# Antibody replacements at the surface of an HNH domain protein

The target is an HNH domain-containing protein from Gammaproteobacteria.

Target sequence: MTDDLRPPPEPEACELCGRSGPSLTKHHLIPKTRHNKPSIRKRFSRAERLTRILWVCRPCHDHIHRCFSEATLAARLNHREALLAEPEIQEFIQWIRQRPTGFKPKSPIRKRR

Starting antibody Fv: VH: QVQLQESGPGLVKPSETLSLTCTVSGFSVRSSPWHWVRQAPGKGLEWLGVIFSFGRTYYNTPFTSRLTISVDTSKNQFSLKLSSVTAADTAVYYCARSDSTGELHWGQGTLVTVSS VL: EIVLTQSPDFQSVTPKEKVTITCRASQSVSTFLHWYQQKPDQSPKLLIKHAKTLESGIPSRFSGSGSGTDFTLTINSLEAEDAATYYCQQYLNPPQTFGQGTKLEIK

Computed backbone of the complex, before any changes:
């Protein structure tokens, strides 16, 4: 029970694009600013809200938030598989996989959905 | 604590629609993706598809024209319909929950036999 | 679609021997590969996640290695209860796919 509050350990590779080598950051699948919304509390326990993370490289992390609002992330894209089903995510990860580990993409700002 | 229970007819006639339901206990059907996987007798595991929260689906390519996965939130269930079945669709059908990273947690499985 | 090919398809083994099962992916899956054990009339059971991480409650005689396209499941000292069919599964990208399975039987 108490062990359910431990976040998943850092893996060897980005959990979105699959590249090994880049430094990884935590992406909260349910953004912290959404944890107290009634609809979120109804669906997810406190332990789930606190421990539901992905370890992703900075380019992937930035791209997720560039594409989707925190409300959308919490409501519909709160699983790795859901993110991977999004065309904007697939297009980006197919592209970034062809780049060197330290590459920092220059992405124009697009309106979030 | 999470329990998954498959239910449906064990025998389906060829050309008809195979219909199965998975009843979810211990979790909201809205909190996770839900999968169907099957295993023909003596064969390996075959992933059929997934339904995400709020109804989005992703089907394995061979099944895209015949497979429908849906959710009934009022009953906390999700279901599978596979149309135009043949003997090749005889299998044990498993429902499964995936956690946030993709690990599957399986139901007990139910044998469906397609036979005239 | 990412195809996973296991080797061997079947192996008859003696208790206490070391057993090695391989899984080869048609394209890189990085470390996004699980290993499952399935005993007759049972659902699959997770053994190894993320190519190398032993699942809680699984005996330490099981180990996993590899990344990219080539993966190995090892049972260092086989026990009779390890007679089962073993599957690799990739989860890097949808559709998720499984290897064809490797059946181990006790001599």
């Amino acid at each position: 029970m108490t062990d359910d509050l431990r976040p998943p350990p850092e893996p060897e590779a980005c959990e979105l694009c699959g590249r090994s080598g880049p430094s990884l950051t935590k992406h909260h699948l349910i953004p912290k600013t959404r944890h107290n919304k009634p609809s979120i509390r109804k669906r997810f326990s406190r332990a789930e809200r606190l421990t539901r993370i992905l370890w992703v490289c900075r380019p992937c992390h930035d791209h997720i938030h560039r594409c989707f609002s925190e409300a959308t992330l919490a409501a519909r894209l709160n699983h790795r598989e859901a993110l991977l089903a999004e065309p904007e995510i697939q297009e980006f990860i197919q592209w970034i996989r062809q780049r060197p580990t330290g590459f920092k993409p220059k992405s124009p700002i697009r309106k979030r959905r | 604590q999470v329990q998954l229970q498959e239910s449906g007819p064990g025998l389906v006639k060829p050309s008809e629609t195979l219909s199965l339901t998975c009843t979810v206990s211990g979790f909201s059907v809205r909190s996770s993706p839900w999968h169907w996987v099957r295993q023909a007798p003596g064969k390996g595991l075959e992933w059929l598809g997934v339904i995400f929260s709020f109804g989005r689906t992703y089907y394995n390519t061979p099944f895209t024209s015949r497979l429908t996965i849906s959710v009934d939130t009022s009953k906390n269930q999700f279901s599978l319909k596979l149309s135009s079945v043949t003997a090749a669709d005889t299998a044990v059908y498993y429902c499964a929950r995936s956690d946030s990273t993709g690990e599957l947690h399986w139901g007990q499985g139910t044998l469906v036999t397609v036979s005239s | 679609e990412i195809v996973l090919t296991q080797s061997p398809d079947f192996q008859s083994v003696t208790p206490k021997e070391k057993v090695t099962i391989t899984c080869r992916a048609s394209q890189s899956v990085s470390t996004f590969l699980h290993w499952y054990q399935q005993k007759p009339d049972q659902s699959p059971k997770l053994l190894i996640k993320h190519a190398k991480t032993l699942e809680s409650g699984i005996p330490s005689r099981f180990s996993g290695s590899g990344s990219g396209t080539d993966f190995t499941l090892t049972i260092n000292s086989l026990e009779a209860e390890d007679a089962a069919t073993y599957y690799c599964q990739q989860y890097l990208n949808p559709p998720q796919t499984f290897g064809q399975g490797t059946k181990l039987e006790i001599k």

All structures and outcomes here are computed predictions, and none has been measured.

## The heavy-chain loops and the surface around target E81

Compared with the starting design, our first reference, the mutant carrying H:P33V, H:S53P and H:R56K shows a predicted gain in affinity. (H: and L: mark the heavy and light chains, each numbered sequentially; target residues have no prefix.) H:V33 rests against H79 as the proline did, and H:Y58 now meets A85. Yet H:P53 gives up a hydrogen bond to R43 and H:K56 a salt bridge to E86, so the contacts do not readily explain the gain. This mutant becomes the reference.

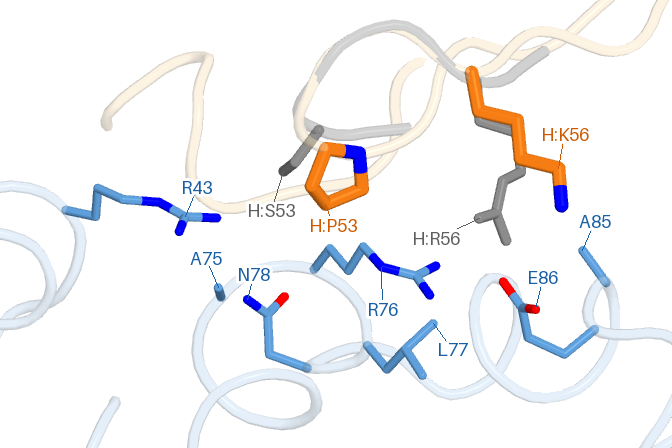
H:R56K and H:S53P near R43, R76 and E86, with old side chains gray, new ones orange and target residues blue. Each close-up shows one of several predicted models, with close polar atoms joined by dashes; the text goes by what most predictions agree on, which may be fewer bonds.

The mutant with H:V33N, H:S98H and L:N93D looks like a worse binder than the reference in the model. Its new contacts seem attractive: H:N33 hydrogen-bonds to E81, and L:D93 turns a hydrogen bond with R97 into a salt bridge. But although H:H98 still bonds to E81, the backbone hydrogen bonds from that position to H79 and from H:S100 to R80 disappear. The larger ring may unsettle CDR-H3, and the reference stands.

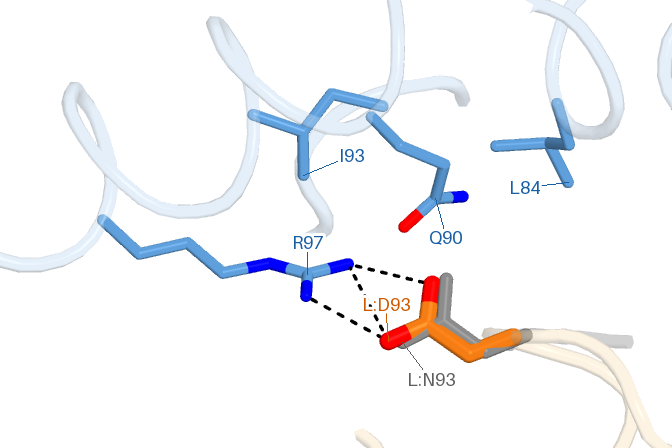
L:N93D with target residues L84, Q90, I93 and R97.

For H:F54D with L:S30Y, the predicted change in binding is essentially nil. H:D54 adds a salt bridge to the packing against R76, but sits close to the equally negative E86. L:Y30 trades a hydrogen bond to the G18 backbone for contact with R97, while CDR-L3 loses contacts with R80, L84 and R97. Gains and losses plausibly cancel, and neither replacement is kept.

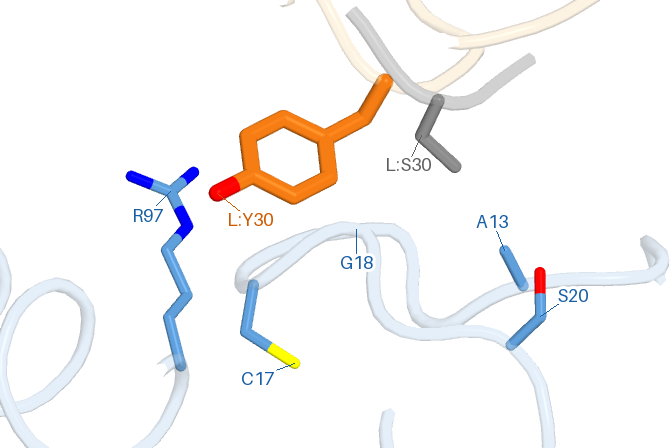
L:S30Y with target residues C17, G18 and R97.

Relative to the reference, the binder carrying H:H35K, H:F54W and L:F32W shows a large loss of predicted affinity. H:K35 makes a salt bridge to E81 in place of a hydrogen bond, and H:W54 stays on R76. However, L:W32 holds only E15 and R80, letting go of A13 and G18, and H:F27 leaves E48. Tryptophan may fit poorly, or the lysine may cost more to desolvate than its salt bridge repays. We set the mutant aside.

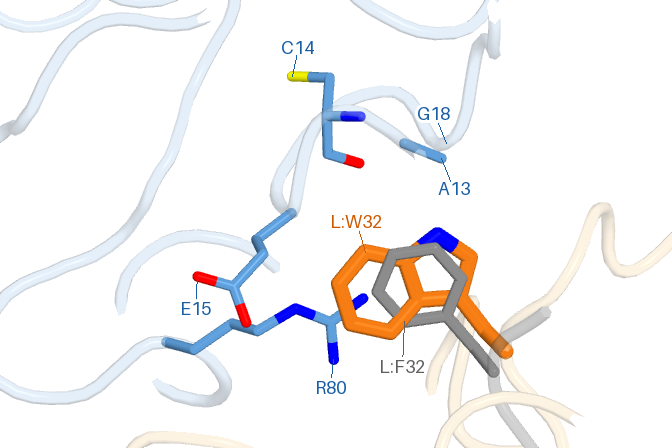
L:F32W among target residues A13, E15, G18 and R80.

The H:R30G, H:F54L and H:S98N mutant is modelled as a far worse binder than the reference. Glycine loses the backbone hydrogen bond to R43, while leucine still lies against R76. H:N98 keeps its backbone bond to H79, but both it and H:H35 lose their hydrogen bonds to E81. The H:S100 bond to R80 and the H:F27 contact with E48 go too. Disruption around E81 is a likely contributor, and nothing is carried forward.

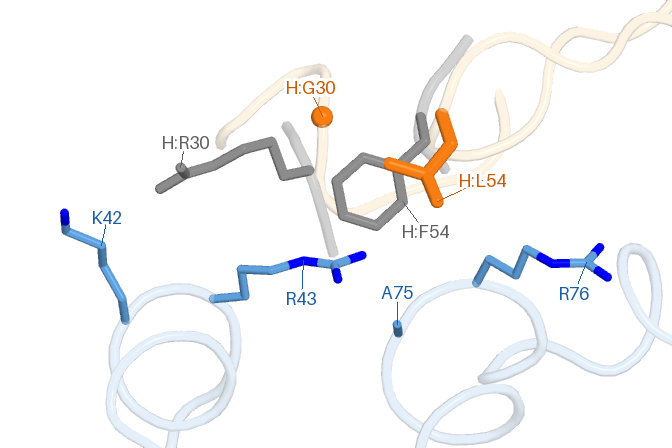
H:F54L and H:R30G with target residues K42, R43, A75 and R76.

For H:V33Y, H:D99H and L:N93S together, predicted binding falls sharply. In the reference, H:V33 and the backbone of H:D99 both meet H79, and L:N93 hydrogen-bonds to R97. The mutant cannot be placed reliably on the target, so crowding of H79 by the new rings is only a guess. The reference is unchanged.

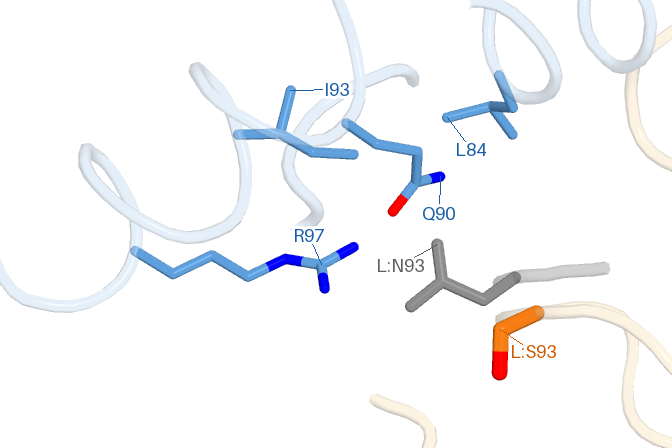
L:N93S, with the mutant overlaid on the reference pose, near Q90 and R97.

Compared with the reference, the binder carrying H:Y58V, H:D99T and H:S100T gains predicted affinity. H:T99 preserves the backbone bond to H79, and H:K56 acquires a hydrogen bond to the backbone of A85. Meanwhile H:V58 largely withdraws from A85, and H:T100 loses the serine's packing on R52 and its backbone bond to R80. Removing a negative charge from the loop that meets E81 might help, but the contacts alone offer little explanation. We adopt all three.

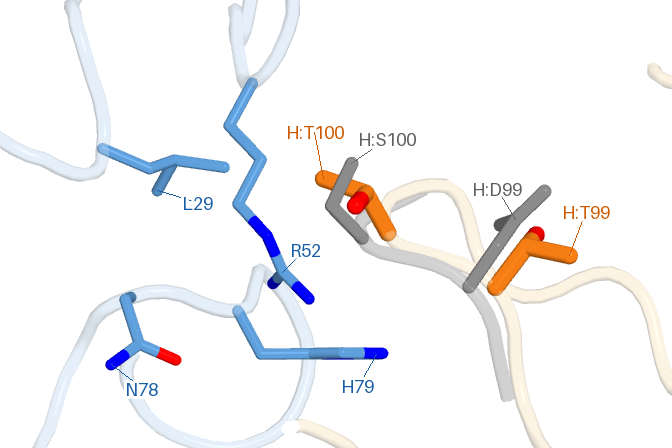
H:S100T and H:D99T with target residues L29, R52 and H79.

The H:R30D, H:V50G and H:T99Y mutant looks like a weaker binder in the prediction. H:D30 retains the backbone bond to R43 and packs against it, though H:S31 loses its own bond there. H:G50 gives up a glancing contact with E81, H:Y99 loses the backbone bond to H79, and H:R97 ends up near the like-charged R52. A displaced CDR-H3 could account for this, and the reference stays.

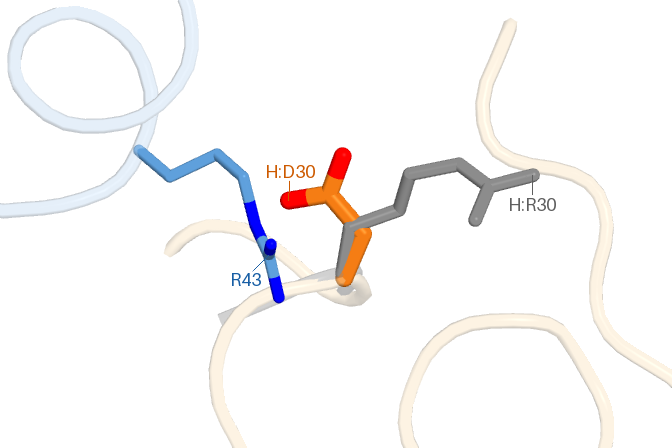
H:R30D beside target R43.

## The light-chain face and the heavy-chain rim

For L:S30Y, L:T31F and L:Y91M, the computed change in binding is an increase. Where threonine only grazed E12 and A13, L:F31 lies along the whole loop from P11 to E15. L:Y30 again exchanges its hydrogen bond for a position between G18 and R97, and L:M91 keeps the backbone bond to R80 while adding contact with E81. The broad aromatic cover is the most tempting explanation, although no replacement is tested alone. This is the new reference.

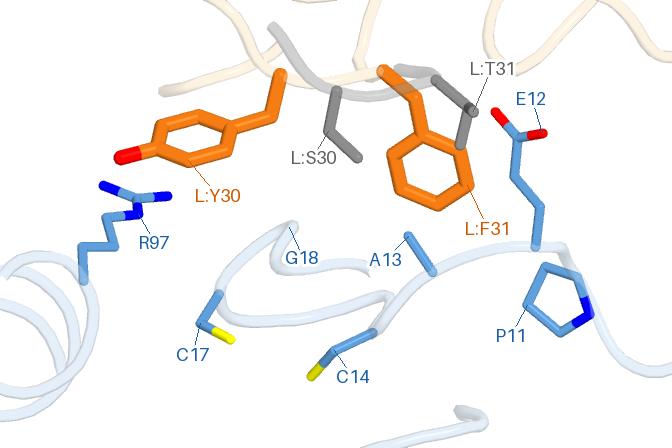
L:T31F and L:S30Y with target residues P11 to C14, G18 and R97.

Against that reference, the binder carrying H:S28G, H:S31T and H:F54M shows about the same predicted affinity. H:S28 had little contact with R43 to lose. H:T31 keeps F44 and the backbone bond to R52, and H:M54 keeps R76 but not A75. Packing against R43 thins, perhaps offset by less repulsion between it and H:R30. The replacements are not retained.

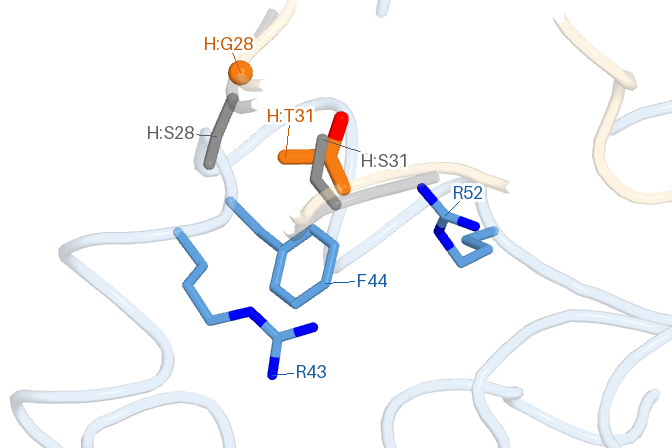
H:S31T and H:S28G with target residues R43, F44 and R52.

The H:F52L and L:L92D mutant looks like a better binder than the reference in the model. H:L52 still covers E81 and A82, though it no longer reaches A85. L:L92 only brushed R80, L84 and R97, whereas the aspartate forms a salt bridge with R97, and L:F31 now extends to G18. Giving a poorly used hydrophobic position a complementary charge probably helps. Both replacements enter the reference.

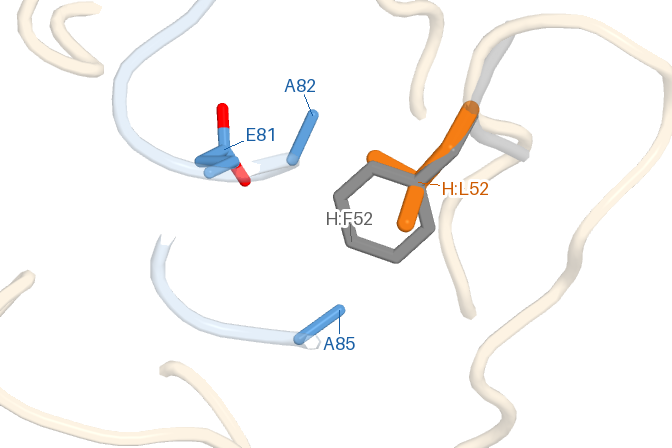
H:F52L against target residues E81, A82 and A85.

## Around target E15, H79 and R80

For H:R30K, H:K56R and L:F32D, predicted binding decreases. The heavy-chain swaps are conservative and preserve the contacts with R43, A85 and E86. L:F32 had been lying against E15, C17, G18 and R80, and aspartate replaces all of that with a salt bridge to R80. Its neighbour L:F31 also lifts off P11, C14 and E15. The charge pair seems a poor exchange for the packing, and we keep the reference.

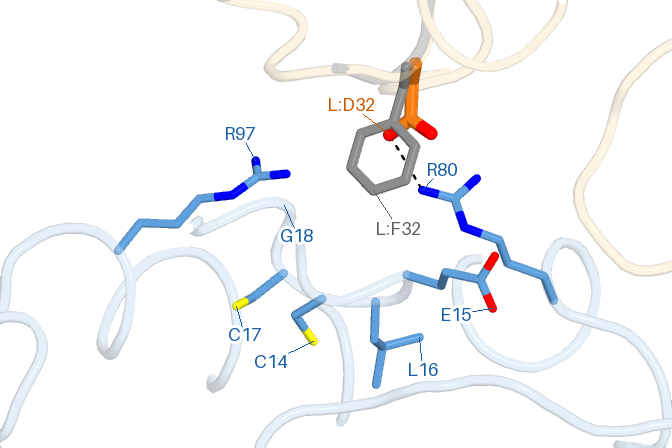
L:F32D among target residues E15, C17, G18 and R80.

In comparison with the reference, the binder carrying H:R30Y, L:Y30F and L:F32L loses predicted affinity. H:Y30 holds R43 much as arginine did, and L:F30 adds R19 to its contacts with G18 and R97. L:L32, however, reaches only R80, and both L:F31 and L:H50 come away from E15. This suggests that hydrophobicity alone cannot stand in for the shape of L:F32. The mutant is dropped.

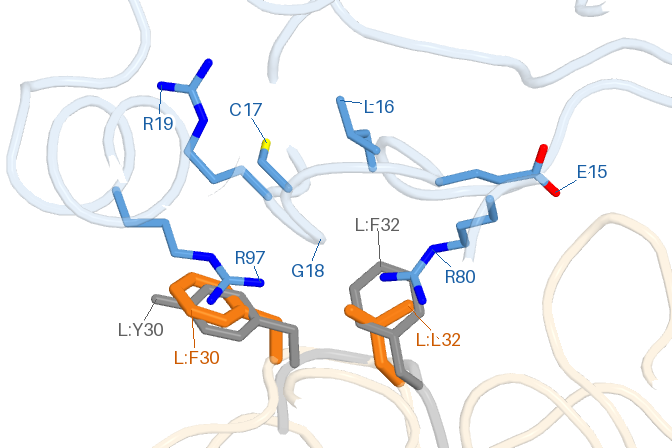
L:F32L and L:Y30F with target residues E15, G18, R19, R80 and R97.

The H:S98V and L:H50K mutant is predicted to bind neither better nor worse than the reference. Valine cannot make the serine's hydrogen bond to E81, but it keeps the backbone bond to H79 and adds packing there. L:K50 replaces packing against E15 with a salt bridge. The two may compensate, or each may matter little, and neither is carried forward.

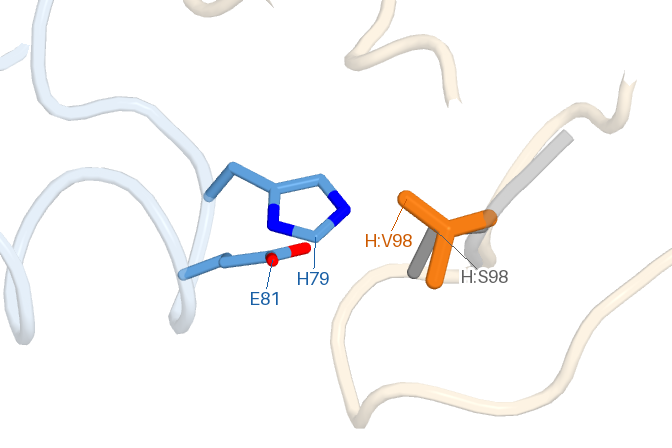
H:S98V with target residues H79 and E81.

For H:L52E, H:T99I and L:F31N, the computed change in binding is a large decrease. H:E52 loses the packing on E81 and A82, plausibly because it brings one carboxylate toward another. H:I99 no longer bonds to H79, and L:N31 merely skims A13 and G18 where phenylalanine covered the loop. H:P53 leaves R76, and H:K56 loses its bond to A85. A few new contacts with R43 and R80 apparently cannot make up for this, so the reference holds.

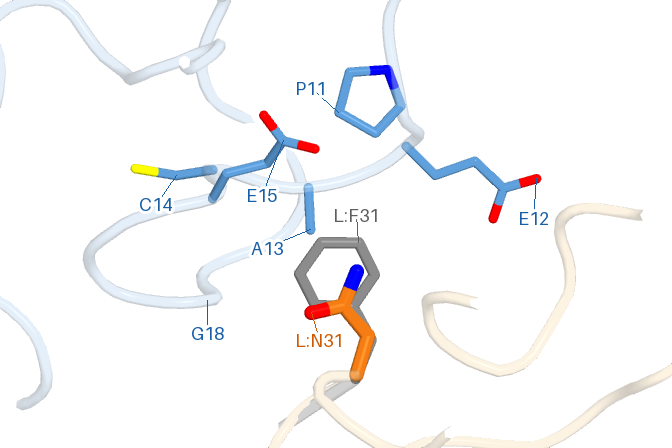
L:F31N with target residues P11 to E15 and G18.

Compared with the reference, the binder carrying H:K56I, H:S98Y and L:Y30T shows a large predicted loss of affinity. It removes the lysine that bonds to A85 and E86, the serine that bonds to H79 and E81, and the ring lying on G18 and R97. No dependable binding geometry emerges, so we cannot tell which loss matters most. None of the three is kept.

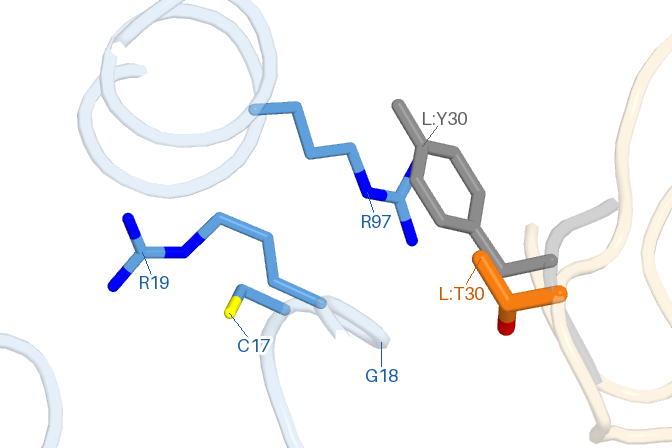
L:Y30T with target residues C17, G18, R19 and R97.

## The interface as a whole

The best design overall carries H:P33V, H:F52L, H:S53P, H:R56K, H:Y58V, H:D99T, H:S100T, L:S30Y, L:T31F, L:Y91M and L:L92D. It is predicted to bind far better than the start, and its interface is modelled with confidence.

Final design: VH: QVQLQESGPGLVKPSETLSLTCTVSGFSVRSSVWHWVRQAPGKGLEWLGVILPFGKTVYNTPFTSRLTISVDTSKNQFSLKLSSVTAADTAVYYCARSTTTGELHWGQGTLVTVSS VL: EIVLTQSPDFQSVTPKEKVTITCRASQSVYFFLHWYQQKPDQSPKLLIKHAKTLESGIPSRFSGSGSGTDFTLTINSLEAEDAATYYCQQMDNPPQTFGQGTKLEIK

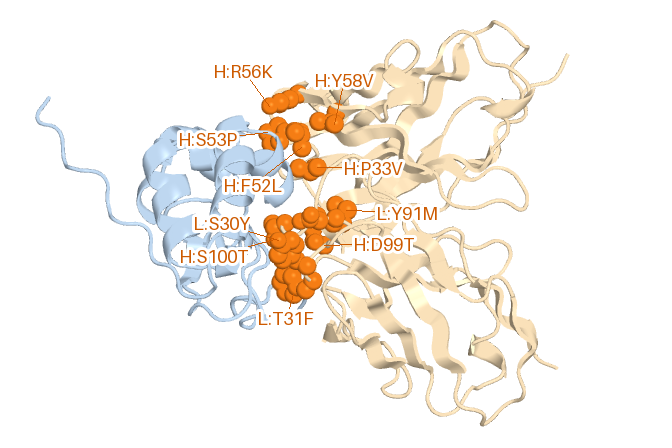
The final complex, with the target pale blue, the binder pale orange and side chains that differ from the start as orange spheres.

Since the replacements always came in groups, preferences at single positions are inferences. On the light chain, the predictions favor aromatic cover of the target loop from P11 to G18, supplied by L:Y30, L:F31 and L:F32. Every mutant that gives up either phenylalanine fares worse. Complementary charges flank this patch, with L:D92 facing R97 and L:K52 facing E12.

At H79 to E81, the predictions favor hydrogen bonds and compact side chains. H:H35, H:S98 and L:Q96 bond to E81, while the backbone of H:S98, H:T99 and H:T100 engages H79 and R80. H:V33 and H:L52 provide hydrophobic packing alongside. Farther out, H:K56 pairs with E86, and H:R30 holds R43 through its backbone. H:F54 lies on R76, though aspartate and methionine there each appear in a mutant that holds level.

The predictions argue against rings in place of H:S98 or H:T99, against an acid in place of H:L52, and against buying a salt bridge at the cost of broad packing or backbone hydrogen bonds. A new charge looks most useful where the old side chain was doing little.